The surface this nanobody covers, on a bacterial cupin domain-containing protein, combines a largely hydrophobic patch of strand residues with a loop near the C-terminus that mixes charged and nonpolar side chains. Nothing here was measured: every structure and every effect on binding is a computed prediction.

Target sequence: MFFYNRHELPSKEVLPGIMLRSVYVKNTMMTFFDIQPGRRIPPHKHPHEQISYLVKGSMNMTVGGETRAMKEGDIAVIPPNVEHSVEVGVEPVFALDAWYPVREDYILDKRQQ

Starting nanobody: EVQLVESGGGLVQAGGSLRLSCAASGSAVSSASTGWYRQAPGKQRVVVASINQFGIISYSNSVKGRFTISRDNAKNTVYLQMNSLKPEDTAVYYCWLREIFGPDYWGQGTQVTVSS

This is the structural model for those sequences.
Amino acid sequence: MFFYNRHELPSKEVLPGIMLRSVYVKNTMMTFFDIQPGRRIPPHKHPHEQISYLVKGSMNMTVGGETRAMKEGDIAVIPPNVEHSVEVGVEPVFALDAWYPVREDYILDKRQQ
Amino acid sequence: EVQLVESGGGLVQAGGSLRLSCAASGSAVSSASTGWYRQAPGKQRVVVASINQFGIISYSNSVKGRFTISRDNAKNTVYLQMNSLKPEDTAVYYCWLREIFGPDYWGQGTQVTVSS
Repeated sequence: MFFYNRHELPSKEVLPGIMLRSVYVKNTMMTFFDIQPGRRIPPHKHPHEQISYLVKGSMNMTVGGETRAMKEGDIAVIPPNVEHSVEVGVEPVFALDAWYPVREDYILDKRQQ
Repeated sequence: EVQLVESGGGLVQAGGSLRLSCAASGSAVSSASTGWYRQAPGKQRVVVASINQFGIISYSNSVKGRFTISRDNAKNTVYLQMNSLKPEDTAVYYCWLREIFGPDYWGQGTQVTVSS
């Protein structure tokens, strides 16, 4: 299957108020996060490269000890093993992330393999 | 604090079987991605098998059909059943756990040695 609509992708609430959808090929993954107001993603890191694009809303993001207030259109680049975290304020957030390699822990449906 | 304790390693003849266990505490295996990695002498640590919090299982090509990953949520334990073992399977096997956003947690490893 080559063509998808993000609203038809499987979704899971991975933490209270945080919804995940994903799509992937062999080495590349895109994730779709819908995050309710007031939610936090605690400090974490991983070997995967990540580019995060804020599509809607606003949030405070910390990458490598540096904190920025992100708004629509802002992009965060997260190199391998760099600690990062997110705090969502009063507006819901929709964020799109690109990943290399695939985060197998974010696969909800093997039909895309 | 998340802790992972592996057991079940040892010396086995080629063609034999072993079952590795990884008892987790401080995090639920049912809500995390878990799996097994191995490191042969002089090599990088590589994935063997994984099961994510959504139930998606993956195996490396070198172990498909021979190894089976499973978990027991009531015991908070992850297993690796290793059948038809080969000398190439000789390595230190590490249990691994990642909560949905991380970080990664690793066990201390258990040695598996497959003699011909």

Numbering runs sequentially along each chain, with no antibody scheme. Each step modifies the working design, meaning the best so far, and is compared with it.

The first substitution is G102A in CDR3, and computationally the variant binds more favorably than the start. Glycine and alanine both only graze target His44. Nearby, binder Phe101 gains contact with target Pro42, while binder Ile100 loses a backbone hydrogen bond to target Tyr106. Alanine may restrict the loop's flexibility, though the contacts don't establish that. G102A is kept.

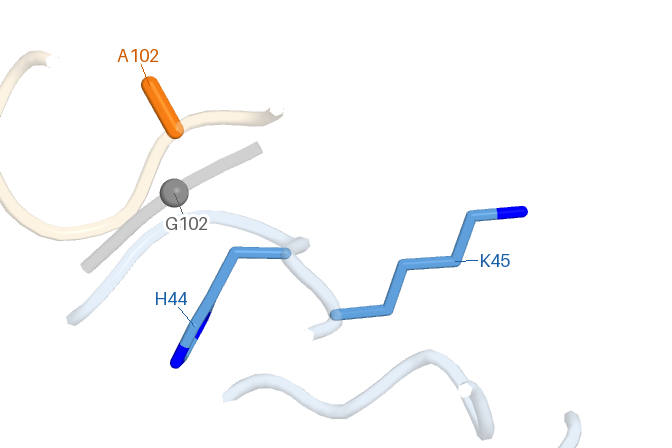
G102A, with the old residue in gray, the new in orange, and target His44 and Lys45 in blue. Here and below, any dashes link polar atoms that lie close in one sampled model; the discussion ignores those that don't recur across predictions.

Incorporating F54L+I57Q+S58K+F101V is predicted to reduce affinity sharply. No reliable complex emerges, so only the old contacts can guide us. In CDR2, Phe54 lies against target Lys12, Val14, Leu20 and Leu108, the Ile57 backbone bonds to target Lys110, and Ser58 hydrogen-bonds to target Glu104. CDR3's Phe101 sits in the hydrophobic patch. Shrinking both aromatics plausibly costs packing, but no substitution is isolated.

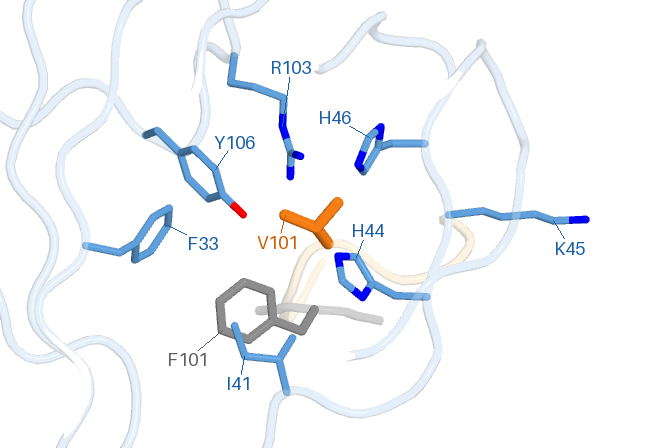
F101V laid onto the earlier pose, near target Phe33, Ile41, His44 and Tyr106.

Next comes I57L alone, modelled to bind about as tightly as the working design. Either residue hydrogen-bonds to target Lys110 through its backbone, which probably explains why the side chain matters little. Ile57 stays.

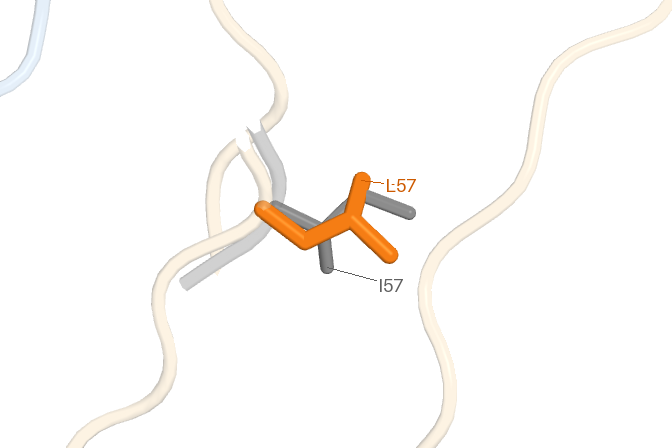
I57L, with no target residue close enough to draw.

The F54Y+I56N+R98H+F101T variant is likely to bind far less avidly, and it has no dependable pose. In the working design, CDR2's Ile56 rests against target Ile107, Leu108 and Lys110, and CDR3's Arg98 forms a salt bridge with target Asp105. Histidine is shorter and mostly neutral, while the other substitutions add polarity at nonpolar contacts. Any of these could hurt.

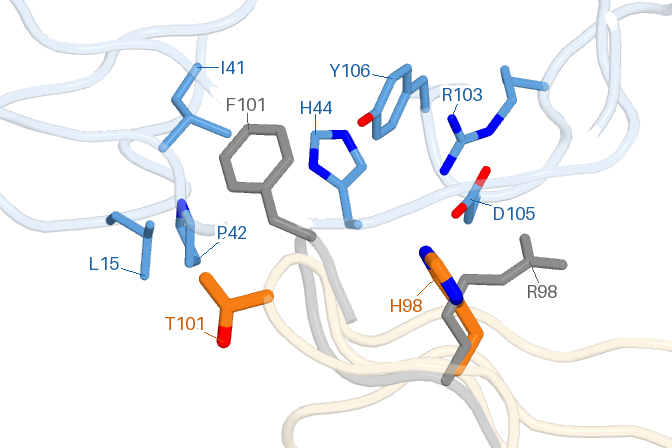
F101T and R98H laid onto the earlier pose, near target Leu15, Ile41, His44 and Asp105.

With the working design as the baseline, S50A+S58Y+E99R+A102S raises predicted affinity. In CDR2, Ala50 settles against target Glu104, which serine only brushed. Tyr58 trades serine's hydrogen bond for packing against target Glu104 and Ile107, while framework Tyr37 now contacts and hydrogen-bonds to that glutamate. The backbone bond from binder Ile57 moves from target Lys110 to Gln113, and binder Phe54 loses target Leu20.

In CDR3, position 99 still has no steady contact and 102 remains marginal. A better fit around target Glu104 is therefore a reasonable inference, though no single substitution can claim it. All four carry forward.

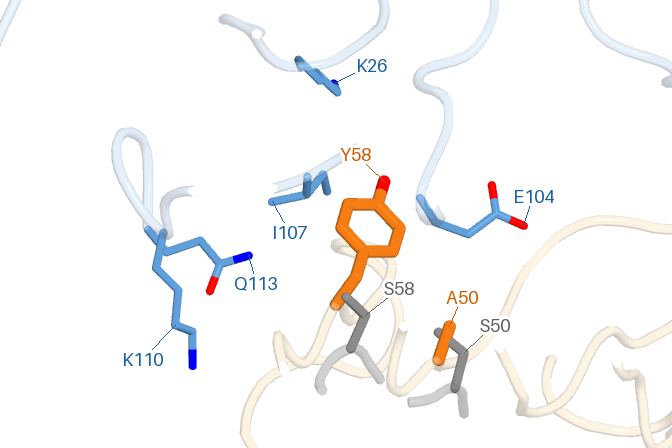
S58Y and S50A near target Glu104, Ile107, Lys110 and Gln113.

Computationally, the binder carrying F54M binds less favorably than the working design. The phenyl ring spans target Lys12, Val14 and Leu108, whereas methionine retains only Lys12. Hydrophobicity alone seems insufficient, and a broad, rigid side chain probably bridges strand and loop better. Phe54 stays.

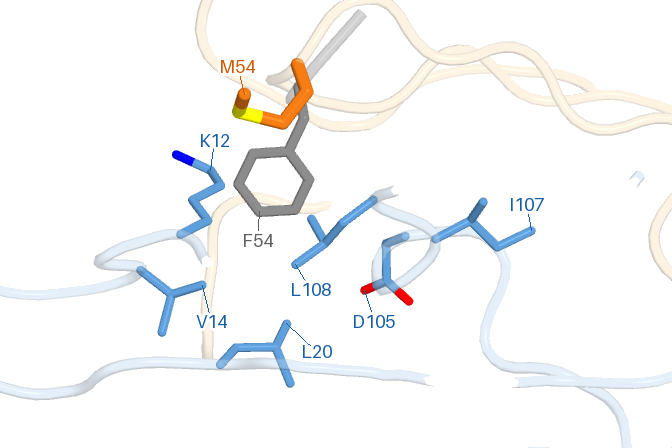
F54M near target Lys12, Val14 and Leu108.

Incorporating N52T+R98E+F101R+D104E is expected to reduce affinity greatly, and no trustworthy pose results. CDR2's Asn52 normally hydrogen-bonds to the target backbone at Glu104 and Ile107. Besides removing that amide, the set reverses the charge facing target Asp105 and puts a charge at the hydrophobic patch. Binder Asp104 only skims target Pro47, making its replacement the least obvious suspect.

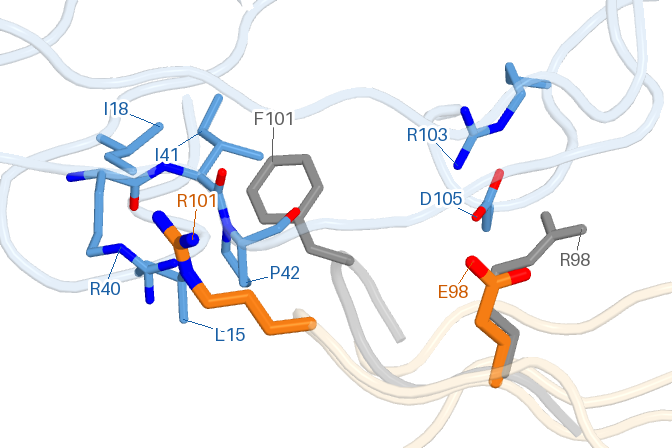
F101R and R98E laid onto the earlier pose, near target Leu15, Ile41, Arg103 and Asp105.

The next step evaluates P103N, and the result is a much tighter predicted binder. Proline at this CDR3 position has no lasting contact, but asparagine hydrogen-bonds to the backbone of target Lys45. Binder Arg98 also gains a salt bridge with target Glu104, and binder Phe101 reaches target Ile18. Replacing proline may both supply a bonding group and let the loop seat better. P103N joins the working design.

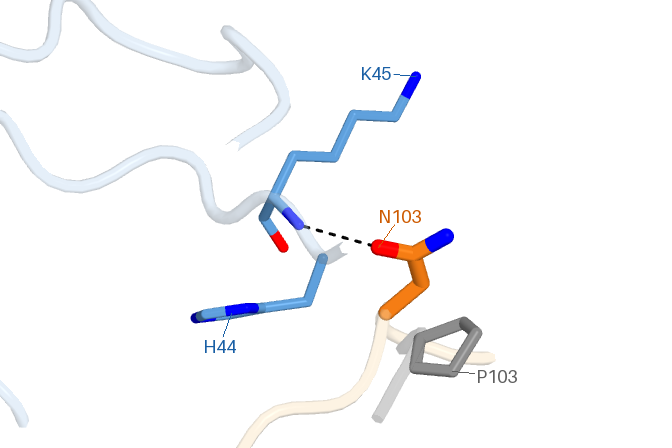
P103N beside target His44 and Lys45.

The R98D variant is likely to bind far less avidly, with no credible placement on the target. Arginine pairs with target Glu104 and Asp105, and a short, negative aspartate would presumably repel them. Target Arg103 is also close, but the acidic pair appears to set the charge preference. Arg98 stays.

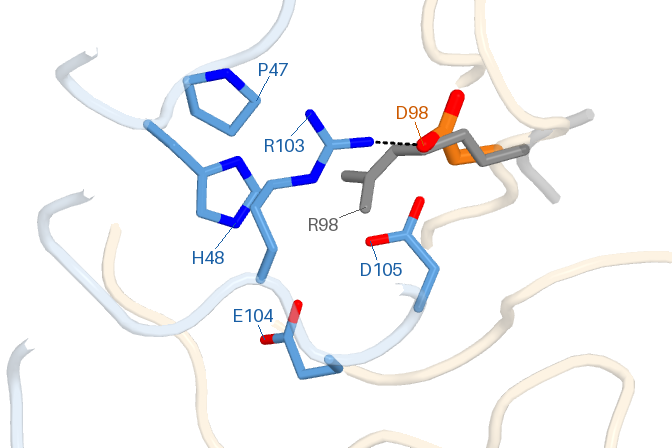
R98D near target Arg103, Glu104 and Asp105.

Against the working design, D104T keeps predicted affinity at about baseline. This CDR3 aspartate grazes target Pro47, and threonine grazes both Lys45 and Pro47. Such peripheral contacts offer little to gain or lose, and the working design is unchanged.

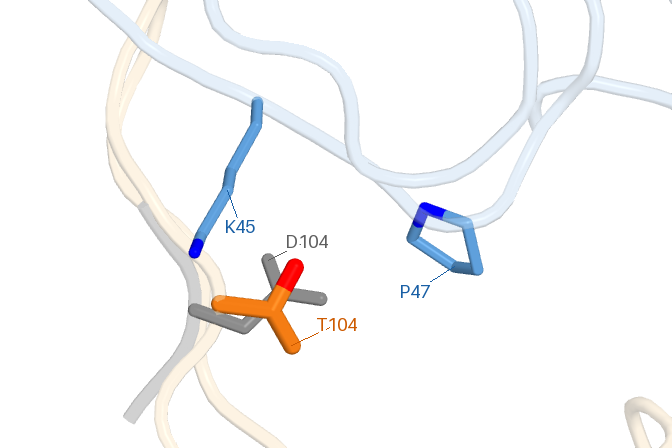
D104T beside target Lys45 and Pro47.

In the computation, the binder carrying S33T+F54V+Y58V+S102D compares unfavorably with the working design. Val54 loses target Val14, and Val58 only brushes target Ile107 and Gln113. Binder Tyr37 and Ala50 also lose their hold on target Glu104. CDR1 position 33 keeps its contact with target Asp105, and binder position 102 stays marginal.

There are gains: binder Gln53 bonds to the backbone of target Asp105, and binder Ile56 reaches target Asp109. These apparently fail to offset the lost packing, and the set is dropped.

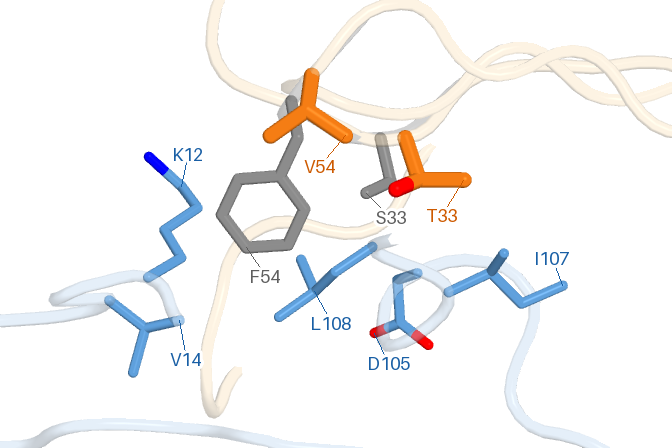
F54V and S33T near target Lys12, Val14, Asp105 and Leu108.

Incorporating F101T alone is predicted to cut affinity severely, leaving no reliable pose. The ring nestles among target Val14, Leu15, Ile18, Phe33, Ile41, Pro42 and His44, a mostly nonpolar pocket that small, polar threonine probably cannot fill. Losing this ring could by itself account for the earlier failures that included position 101, although their other substitutions may also have hurt.

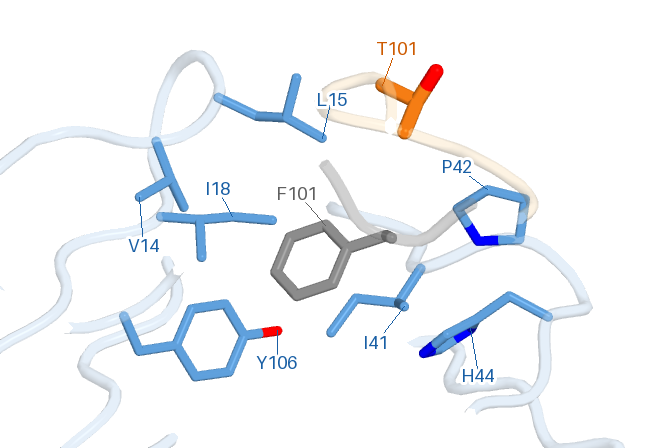
F101T laid onto the earlier pose, among target Val14, Leu15, Ile18, Ile41 and His44.

The Q53L+F54W+I56M+F101Q variant is expected to bind much less avidly, and it cannot be placed with confidence. In CDR2, Gln53 hardly reaches target Val14, while Phe54 and Ile56 both lean on target Leu108. Their replacements are all hydrophobic, so polar glutamine at position 101 is the natural suspect, though the CDR2 effects cannot be separated out.

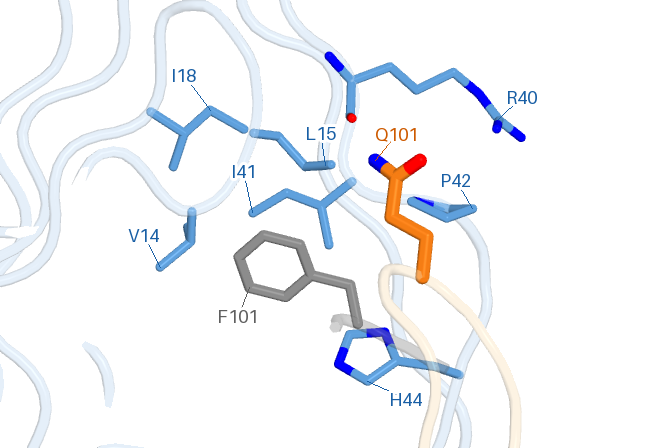
F101Q laid onto the earlier pose, among target Leu15, Ile18, Ile41 and Pro42.

Relative to the working design, T34V+W96A+S102A+D104T raises modelled affinity. CDR1 position 34 has no steady contact before or after, and CDR3 positions 102 and 104 remain at the fringe. Ala96 gives up the tryptophan's contact with target Glu104, and binder Arg98 loses packing against target Asp105 while keeping its salt bridges. The contacts don't explain this gain. All four are kept, including D104T, which was neutral alone.

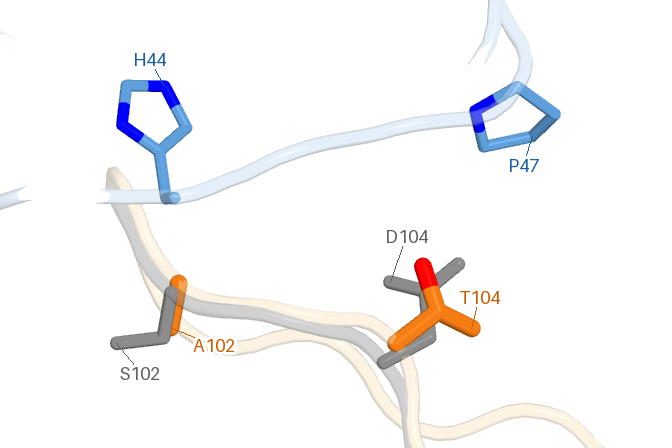
S102A and D104T near target His44 and Pro47.

Computationally, the N52A binder fares far worse than the working design. Alanine still touches target Asp105, but the hydrogen bonds to the target backbone at Glu104 and Ile107 disappear. The asparagine amide probably pins this loop against CDR2, which a methyl group cannot do. Asn52 stays.

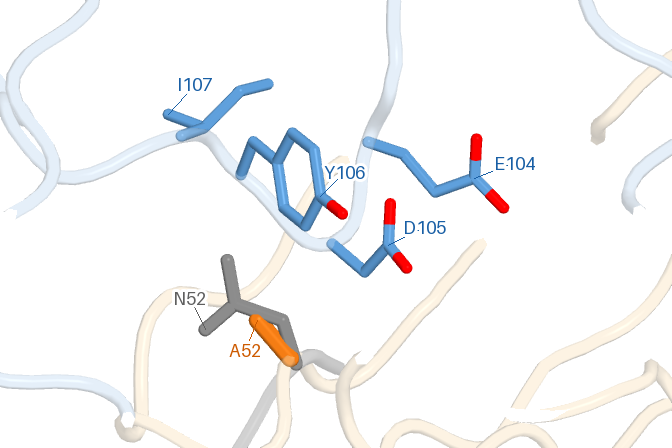
N52A beside target Glu104, Asp105, Tyr106 and Ile107.

Incorporating I57Y is predicted to leave affinity essentially unaltered. The backbone hydrogen bond to target Gln113 survives, and the ring adds no contact. As with leucine, the position appears to contribute through its main chain, and Ile57 is retained.

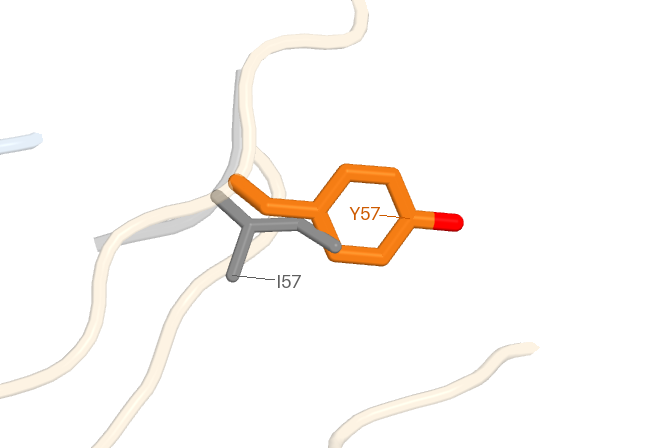
I57Y, with no target residue near enough to be shown.

Next is N103I, which gives a looser predicted binder. Isoleucine rests against target Lys45 but cannot make asparagine's hydrogen bond to its backbone. That suggests the benefit of P103N owes something to the polar bond, beyond simply removing proline. Asn103 stays.

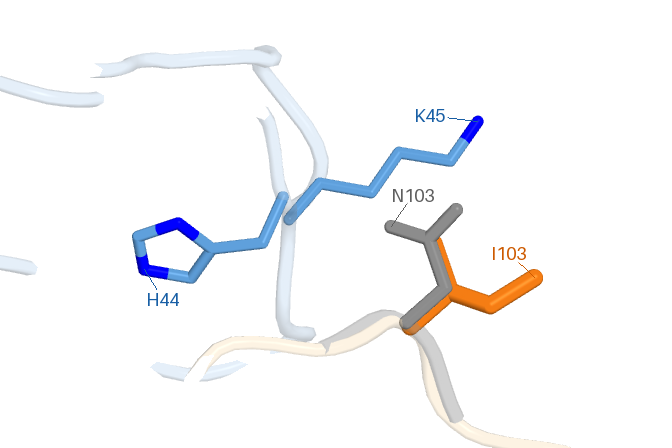
N103I beside target His44 and Lys45.

The F54Y+I56V+Y58R+F101D variant is likely to bind far less avidly, and no convincing complex forms. Burying aspartate in the hydrophobic pocket should be costly. The set also alters binder Phe54, trims binder Ile56 where it lies along target residues 107 to 110, and removes the ring covering target Glu104 and Ile107, so the blame may be shared.

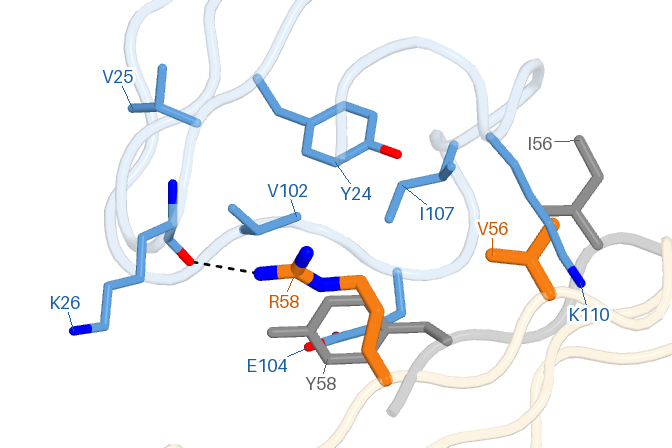
Y58R and I56V laid onto the earlier pose, near target Lys26, Glu104, Ile107 and Lys110.

With the working design as the baseline, N52T+I57V+Y58I+R98K lowers predicted affinity steeply. Thr52, like alanine, touches target Asp105 without making the backbone bonds. Lys98 keeps the salt bridge to target Glu104 but merely rests against Asp105, suggesting that arginine's broad guanidinium spans the pair better. Val57 loses the bond to target Gln113, Ile58 contacts target Ile107 and Lys110 but not Glu104, and binder Ala50 loses that glutamate too. These losses come together, and none of the substitutions is kept.

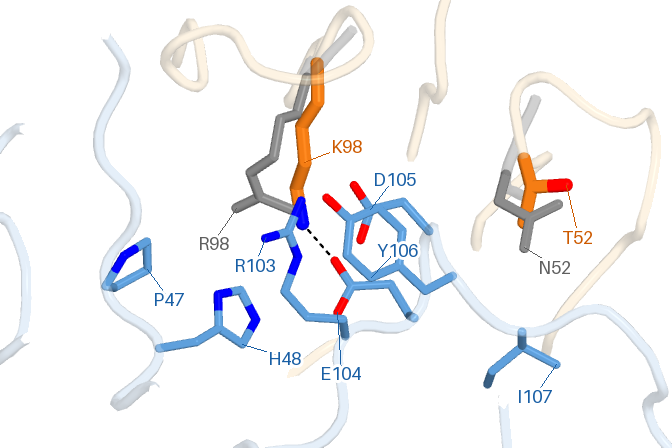
R98K and N52T near target Arg103, Glu104, Asp105 and Ile107.

The best design overall is T34V+S50A+S58Y+W96A+E99R+G102A+P103N+D104T, which is predicted to bind far better than the start and has a confidently modelled interface.

Final sequence: EVQLVESGGGLVQAGGSLRLSCAASGSAVSSASVGWYRQAPGKQRVVVAAINQFGIIYYSNSVKGRFTISRDNAKNTVYLQMNSLKPEDTAVYYCALRRIFANTYWGQGTQVTVSS

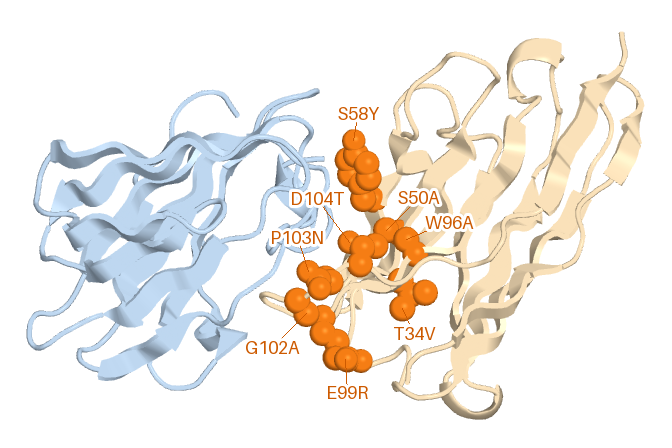
The whole final complex, with the target pale blue, the binder pale orange and side chains that differ from the start as orange spheres.

For this target, the predictions favor a binder that covers the hydrophobic patch with phenyl rings: Phe101 in the pocket around target Leu15, Phe33 and Ile41, and Phe54 across target Lys12, Val14 and Leu108. Binder Ile56 and Ile100 add nonpolar contact, though neither is tested alone. The predictions also favor specific polar partners: Asn52 for the target backbone at Glu104 and Ile107, Arg98 for target Glu104 and Asp105, and Asn103 for the backbone of target Lys45. Binder Tyr37, Ala50 and Tyr58 appear to help as a group around target Glu104.

Binder positions 57 and 104 tolerate the single substitutions tried. What the predictions disfavor is a small, polar or charged residue at 101, losing the ring at 54, an acid at 98, and giving up the amide at 52 or 103.